Shaping a nanobody interface against a KEOPS complex subunit

The target, a KEOPS complex subunit (or one domain of it) from Candidatus Thermoplasmatota: MRSAVIEIEFEERKDLDIIFRSVKPEVEKEIPKTKVSIEKIDNKMMILRIESKDTSSLRAACNSFLRWIETARSVKEVIEVEDN

The starting nanobody: QVQLQESGGGLVQAGGSLRLSCAASGGTSNLKAMGWFRQAPGKEREFVAASGKSGDSTYYADSVRGRFTISRDNAKNTVYLEMNSLKPEDTAVYYCAATRLRVRRPSNDLAYLFWGQGTQVTVSS

In silico complex, binder last:
């Protein structure tokens, strides 16, 4: 088994909350031989924990969830610009 | 997607210097960190250095601290690695990497989504 912990910082609590809620459903999906969790810490940080059978699966899982997080953040930024 | 192009690698004698460059193109807004990793034959890829968006935070592996300097030119979307006092153990393929996420541990290669093709650095004695 191989594991990773990725700590992602946010400037504002509201950004953290929005991204966390967008990503949580994907984390709750069952993935064979892979365990994923996310937590919010100190109103400024999200911790992504991934455990997989091997390094290749771990990298694939990390890549997937980080792309999901970046996508959610990019959508939020577009919405905020349009509101101004 | 973001594309990264490294340059500046080559053959140099021990004690010498090299400057690596990595230019980013294609959707380069919001790159929160850019950095360098390296991989010697038969070894795992290891962290070398990383720079945050405005260059106000820089990070170095212990093995290169004091010898290597990372800098970033946001106008050119380019990160540089000035390598001084090179040793044979610095011989590796050097990879540029980037991420749009602000991560606490920029030494974690799993946090980077965009990677260059690598440039060879060879340090001979």
């Amino acid at each position: 088994m191989r594991s990773a912990v990725i700590e992602i910082e946010f400037e504002e609590r509201k950004d953290l909350d929005i991204i966390f809620r967008s990503v949580k459903p994907e984390v709750e999906k069952e993935i064979p031989k892979t365990k994923v969790s996310i937590e919010k810490i100190d109103n400024k940080m999200m911790i992504l924990r991934i455990e997989s059978k091997d390094t290749s699966s771990l990298r694939a899982a990390c890549n997937s969830f980080l792309r999901w997080i970046e996508t959610a953040r990019s959508v939020k930024e577009v919405i905020e610009v349009e509101d101004n | 997607q973001v594309q990264l192009q490294e340059s500046g690698g080559g053959l140099v004698q021990a004690g010498g210097s090299l400057r690596l460059s990595c230019a980013a193109s294609g959707g380069t807004s919001n790159l929160k960190a850019m950095g360098w990793f390296r991989q010697a034959p038969g070894k795992e890829r290891e962290f070398v250095a990383a720079s945050g968006k405005s260059g106000d935070s820089t990070y170095y592996a212990d093995s290169v601290r004091g010898r290597f300097t990372i800098s970033r030119d946001n106008a050119k979307n380019t990160v540089y690695l000035e390598m001084n006092s090179l040793k044979p153990e610095d011989t590796a393929v050097y990879y540029c990497a980037a991420t749009r996420l602000r991560v606490r541990r920029p030494s974690n290669d799993l946090a980077y989504l965009f990677w260059g093709q690598g440039t060879q650095v060879t340090v001979s004695s």

The site spans a target strand carrying Glu7 and Glu9, and a helical face where Leu58, Cys62, Leu66 and Ile69 lie among charged residues. The binder engages it mainly through CDR3: Arg102 and Arg104 pair backbone to backbone with the strand, while Leu101, Leu110 and Leu113 rest against the helical face. Numbering is sequential along each chain, with no antibody scheme. All structures and binding outcomes here are predicted, not measured.

Round 1. R100T/L110F, both in CDR3, is predicted to boost binding and becomes the running best. Thr100 trades arginine's salt bridge with target Glu70 for a hydrogen bond and loses a backbone bond to target Arg73. Phe110 keeps leucine's contacts with target Leu58, Arg59 and Cys62 and adds Ala4. The ring may fill that patch better, though either change could account for the gain.

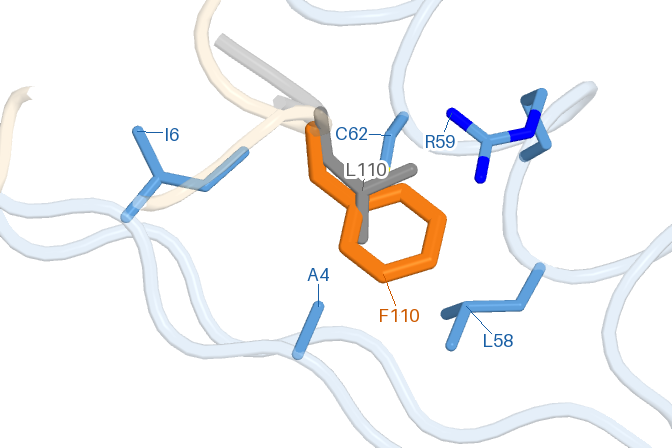
L110F beside target Ala4, Leu58, Arg59 and Cys62, with the old side chain gray, the new one orange and target residues blue. Dashes in these pictures mark polar contacts in a single prediction; a bond that most other predictions lack is treated as absent in the text.

Round 2. With D109N/F110S, the modelled interface deteriorates sharply. No reliable pose emerges, so the new contacts are unknown. The pair removes both the charge that bridges to target Arg59 and the ring covering the patch around target Leu58, and either loss could matter.

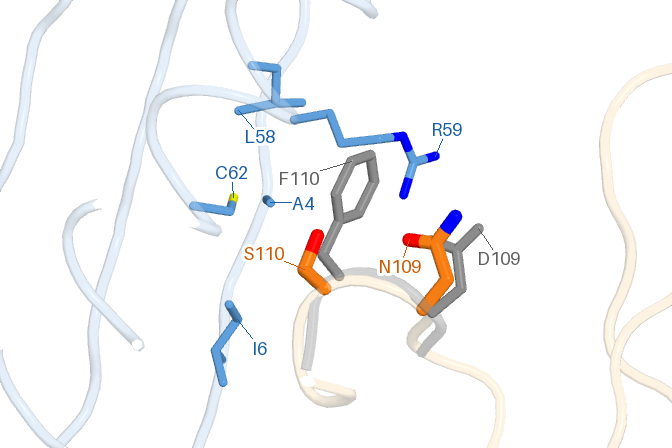
D109N/F110S overlaid on the earlier pose, near target Leu58, Arg59 and Cys62.

Round 3. K32R/N108R is computed to be strongly unfavorable, leaving the binder's placement uncertain. Lys32 in CDR1 has no lasting target contact, whereas Asn108 in CDR3 hydrogen bonds to the backbone of target Val5. A long arginine may fit poorly so close to the strand.

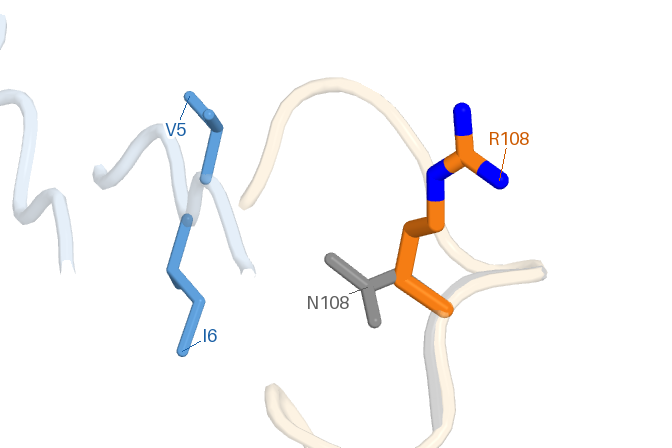
N108R overlaid on the earlier pose, near target Val5 and Ile6.

Round 4. K32R/L101V is predicted to diminish binding greatly, with no dependable pose. Binder Leu101 sits against target Ile8 and Leu66, which the shorter valine may struggle to reach. However, K32R is shared with round 3 and could contribute to both results.

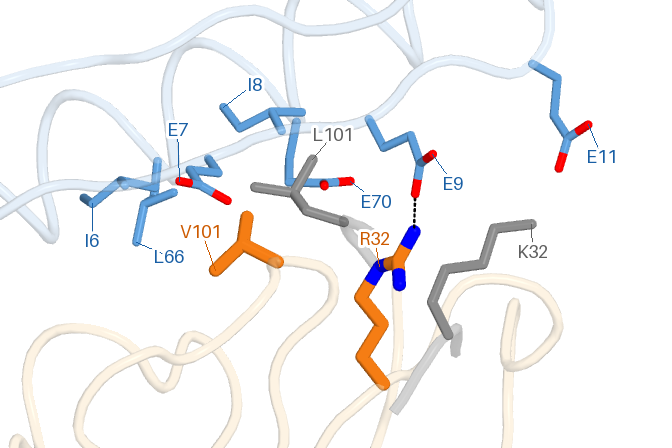
K32R/L101V with target Ile8, Leu66 and Glu70.

Round 5. With L101F, the modelled interface improves, and the change is carried forward. Phenylalanine retains target Ile8 and Leu66 and extends to Ile69, Glu70 and Arg73, although binder Leu113 loses some packing. This single change suggests that a larger hydrophobic side chain better fills the space between strand and helix.

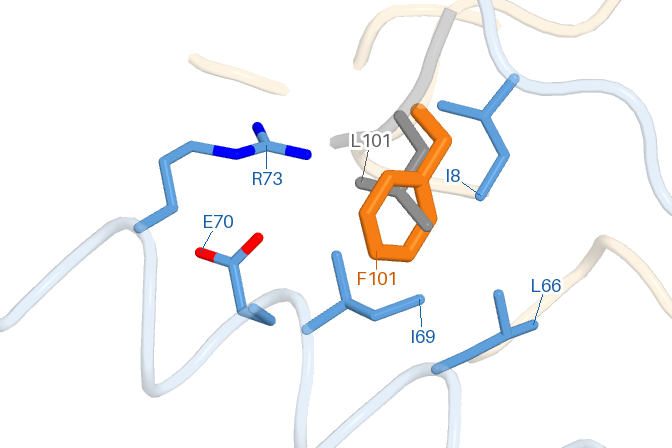
L101F among target Ile8, Leu66, Ile69, Glu70 and Arg73.

Round 6. F110P/F114N is computed to be highly unfavorable, and the complex cannot be modelled with confidence. Proline removes the ring lying on target Ala4, Ile6, Leu58, Arg59 and Cys62, and may also distort CDR3. Binder Phe114 only grazes target Arg67, but could help support the loop.

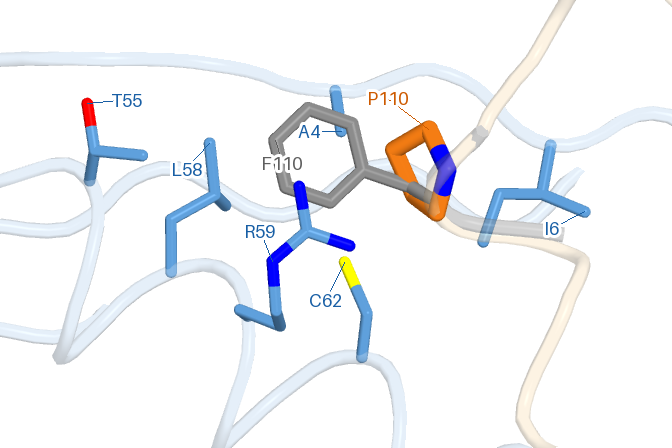
F110P overlaid on the earlier pose, near target Ala4, Ile6, Leu58 and Cys62.

Round 7. K32T/L113H is predicted to diminish binding. Binder position 32 has no stable contact before or after. Leu113 packs against target Leu66 and makes a backbone hydrogen bond to Arg67, while histidine merely brushes those two and Asn63. The more polar ring probably covers this greasy spot less well.

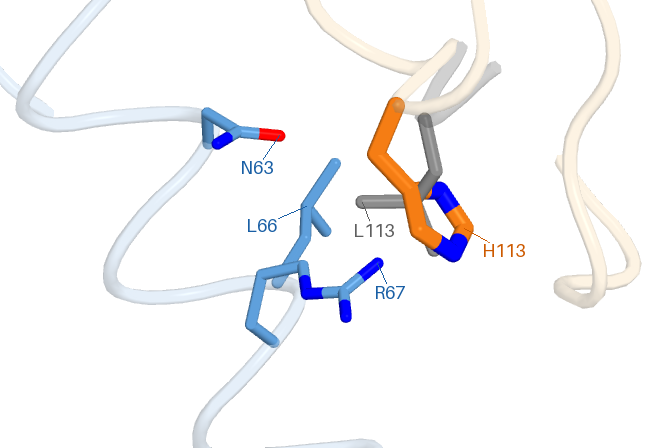
L113H beside target Asn63, Leu66 and Arg67.

Round 8. Under R105H/F114M, both in CDR3, the modelled interface deteriorates severely and no trustworthy pose remains. Histidine, shorter and mostly neutral, is unlikely to preserve Arg105's salt bridge with target Glu7. That effect cannot be separated from losing the binder's Phe114 ring.

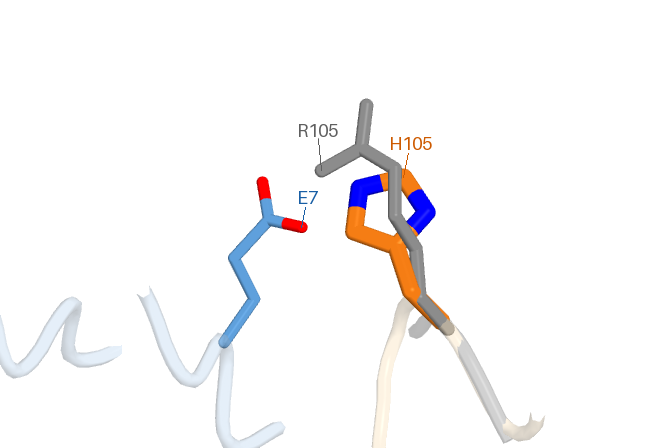
R105H overlaid on the earlier pose, near target Glu7.

Round 9. R102W leaves predicted binding about the same, so the running best stands. Tryptophan keeps the backbone hydrogen bond with target Glu9 but gives up arginine's packing and its salt bridge to target Glu11. The backbone pairing may matter more here than the side chain, though contacts also shift elsewhere.

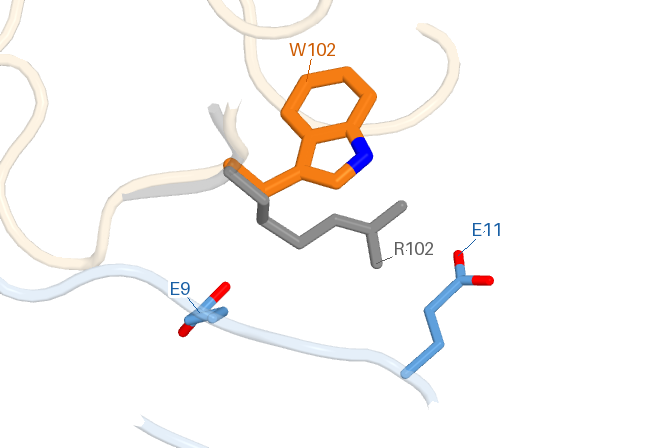
R102W beside target Glu9 and Glu11.

Round 10. V103I/D109S, both in CDR3, is computed to be favorable and joins the running best. Binder position 103 only skims the target strand with either residue. Ser109 replaces the salt bridge to target Arg59 with a hydrogen bond, and binder Leu113 gains a backbone bond to target Asn63. A charge at 109 thus looks dispensable, which points toward F110S as the larger problem in round 2.

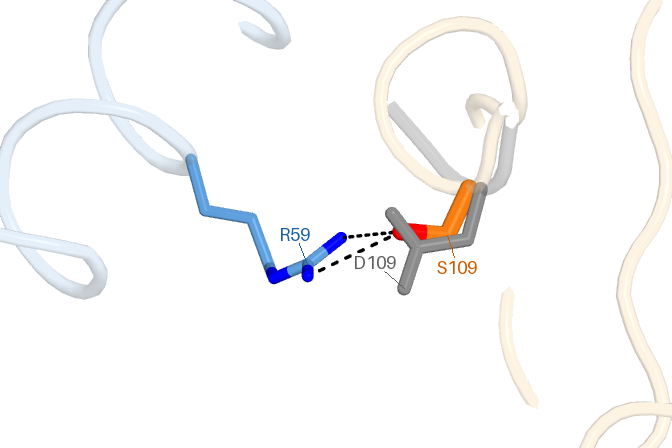
D109S beside target Arg59.

Round 11. N30S in CDR1 is computed to be roughly neutral and is not kept. Neither residue holds a steady target contact at this stage. The bond from binder Leu113 to target Asn63 disappears at no evident cost.

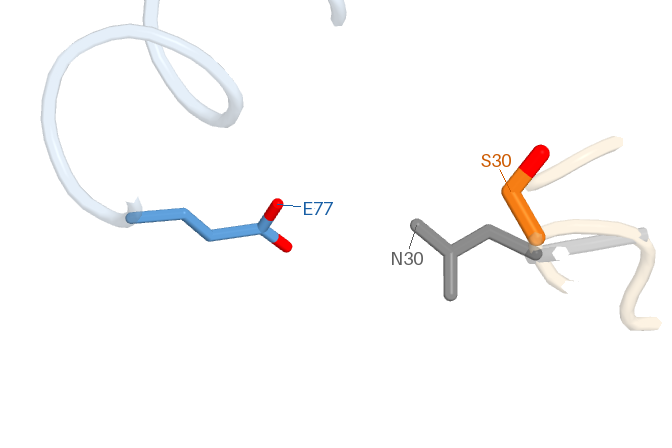
N30S with target Glu77.

Round 12. F101Y/A111E is predicted to diminish binding steeply, and the binder finds no convincing placement. Tyrosine adds a hydroxyl to the ring lodged against target Ile8, Leu66 and Ile69. Glutamate puts a charge where binder Ala111 lightly touches target Ile6 and Leu66. Burying either polar group could be costly.

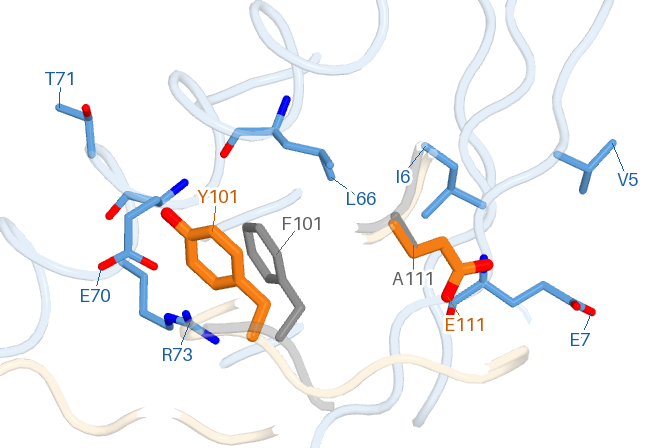
F101Y/A111E overlaid on the earlier pose, near target Ile6, Leu66 and Glu70.

Round 13. With F101Y/F110Q, the modelled interface deteriorates drastically, again without a reliable pose. Both binder phenylalanines give way to more polar residues, which plausibly suit the patches around target Ile8 and Leu58 less well. F101Y is never tested alone, so its share is unclear.

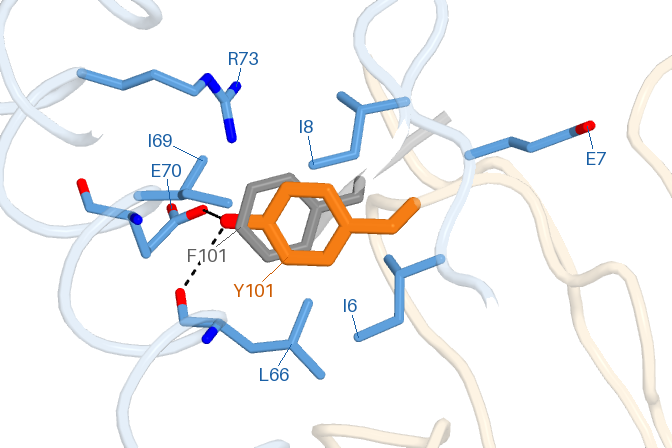
F101Y with target Ile8, Leu66, Ile69 and Arg73.

Round 14. T99I in CDR3 is predicted to boost binding and enters the running best. Threonine has no persistent target contact, whereas isoleucine packs against target Leu66, probably giving it better hydrophobic cover. The surroundings adjust too: binder Phe101 leaves target Leu66 and Glu70, while binder Asn30 picks up target Arg73 and Glu77.

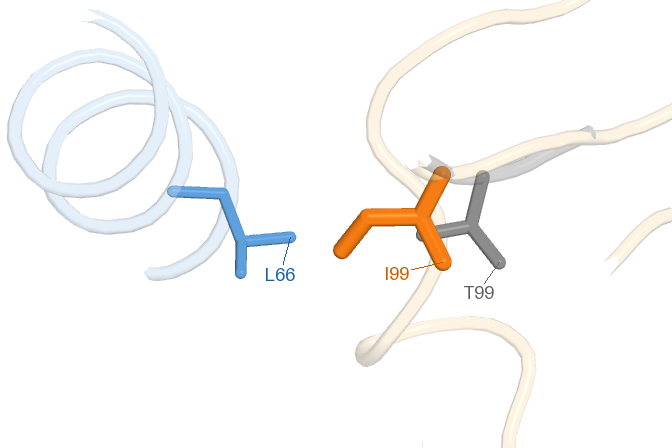
T99I beside target Leu66.

Round 15. I103G/N108D is computed to be very unfavorable, with the pose left unresolved. Binder Ile103 makes only glancing contact with target Glu7 and Ile8, but glycine could loosen the strand-pairing segment. Aspartate lacks asparagine's side-chain hydrogen bond donor and may forfeit the link to target Val5.

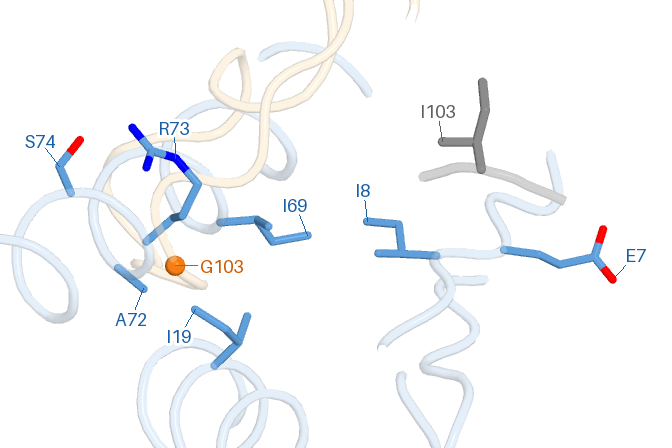
I103G overlaid on the earlier pose, with target Glu7, Ile8 and Ile69.

Round 16. With R104K, the modelled interface is about as good as before, and arginine stays. Lysine preserves the backbone bond to target Glu7 and the packing with Glu7 and Glu9, losing only Met45. Either long, positive side chain seems to suit this acidic strand.

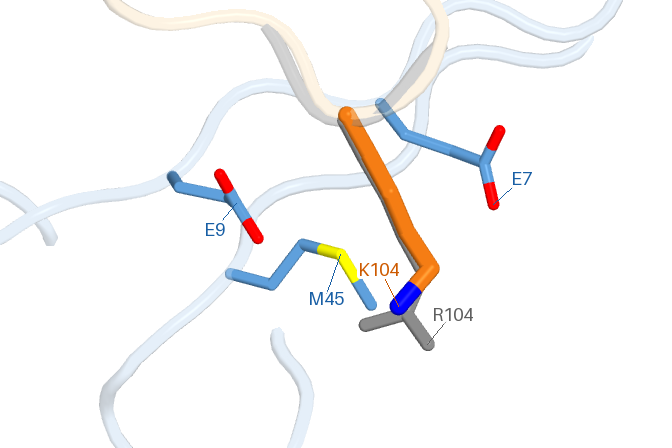
R104K beside target Glu7, Glu9 and Met45.

Round 17. N30Q/A111W is predicted to diminish binding heavily, yielding no credible pose. Binder Ala111 now sits against target Ile6, where tryptophan probably lacks room. Glutamine could also disturb Asn30's contacts with target Arg73 and Glu77.

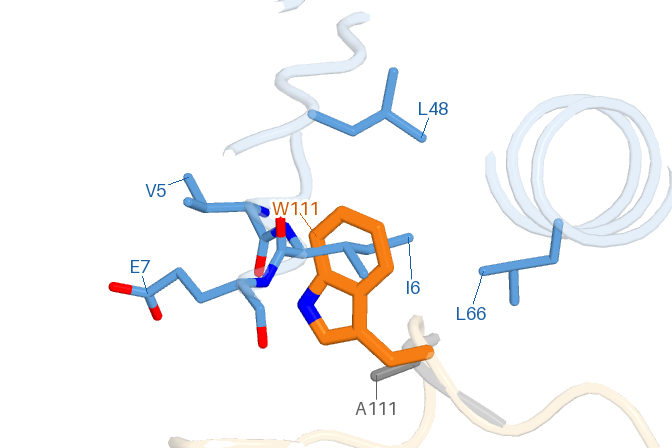
A111W overlaid on the earlier pose, near target Val5, Ile6 and Leu66.

Round 18. F110T/F114R is computed to be deeply unfavorable, and no firm pose is found. Threonine is likely too small to span target Ala4, Leu58, Arg59 and Cys62 as Phe110 does. Binder Phe114 now lies against target Glu70, and any attraction arginine might offer there does not rescue the pair.

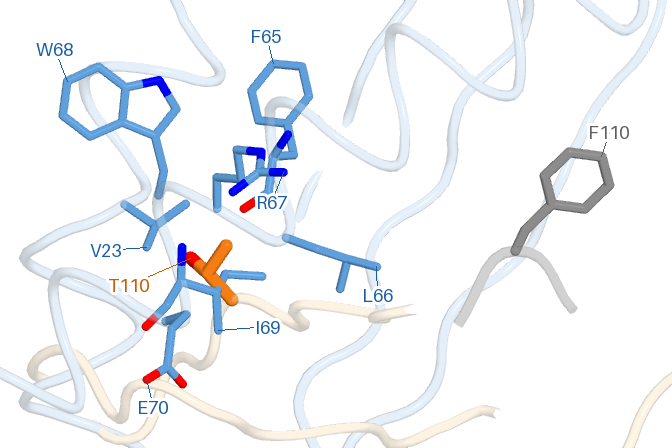
F110T overlaid on the earlier pose, with target Leu66, Arg67 and Glu70.

The best design overall comes from round 14. It carries T99I/R100T/L101F/V103I/D109S/L110F and is predicted to bind far better than the start, with a confidently modelled interface.

Its sequence: QVQLQESGGGLVQAGGSLRLSCAASGGTSNLKAMGWFRQAPGKEREFVAASGKSGDSTYYADSVRGRFTISRDNAKNTVYLEMNSLKPEDTAVYYCAAITFRIRRPSNSFAYLFWGQGTQVTVSS

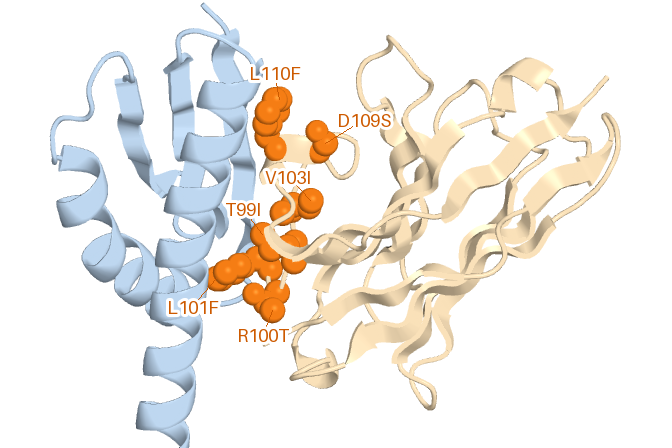
The whole final complex, with the target pale blue, the binder pale orange and side chains that differ from the start as orange spheres.

Against this target, the predictions favor a CDR3 that covers the hydrophobic surface between strand and helix. That means Phe101 against target Ile8 and Ile69, Ile99 and Leu113 on target Leu66, and Phe110 over target Ala4, Leu58 and Cys62. Phe101 and Ile99 have support from single changes, while the case for Phe110 and Leu113 rests on paired ones.

They also favor keeping the backbone pairing at binder positions 102 and 104, where the side chains have some latitude, along with Arg105 facing target Glu7 and Asn108 reaching target Val5. Small hydroxyl residues at binder positions 100 and 109 suffice for target Glu70 and Arg59.

The predictions disfavor smaller or more polar residues at binder positions 101 and 110, bulk or negative charge at 111, histidine at 113, glycine at 103, arginine at 32 and replacement of Phe114. Each of these warnings comes from paired changes, so the individual blame remains an inference.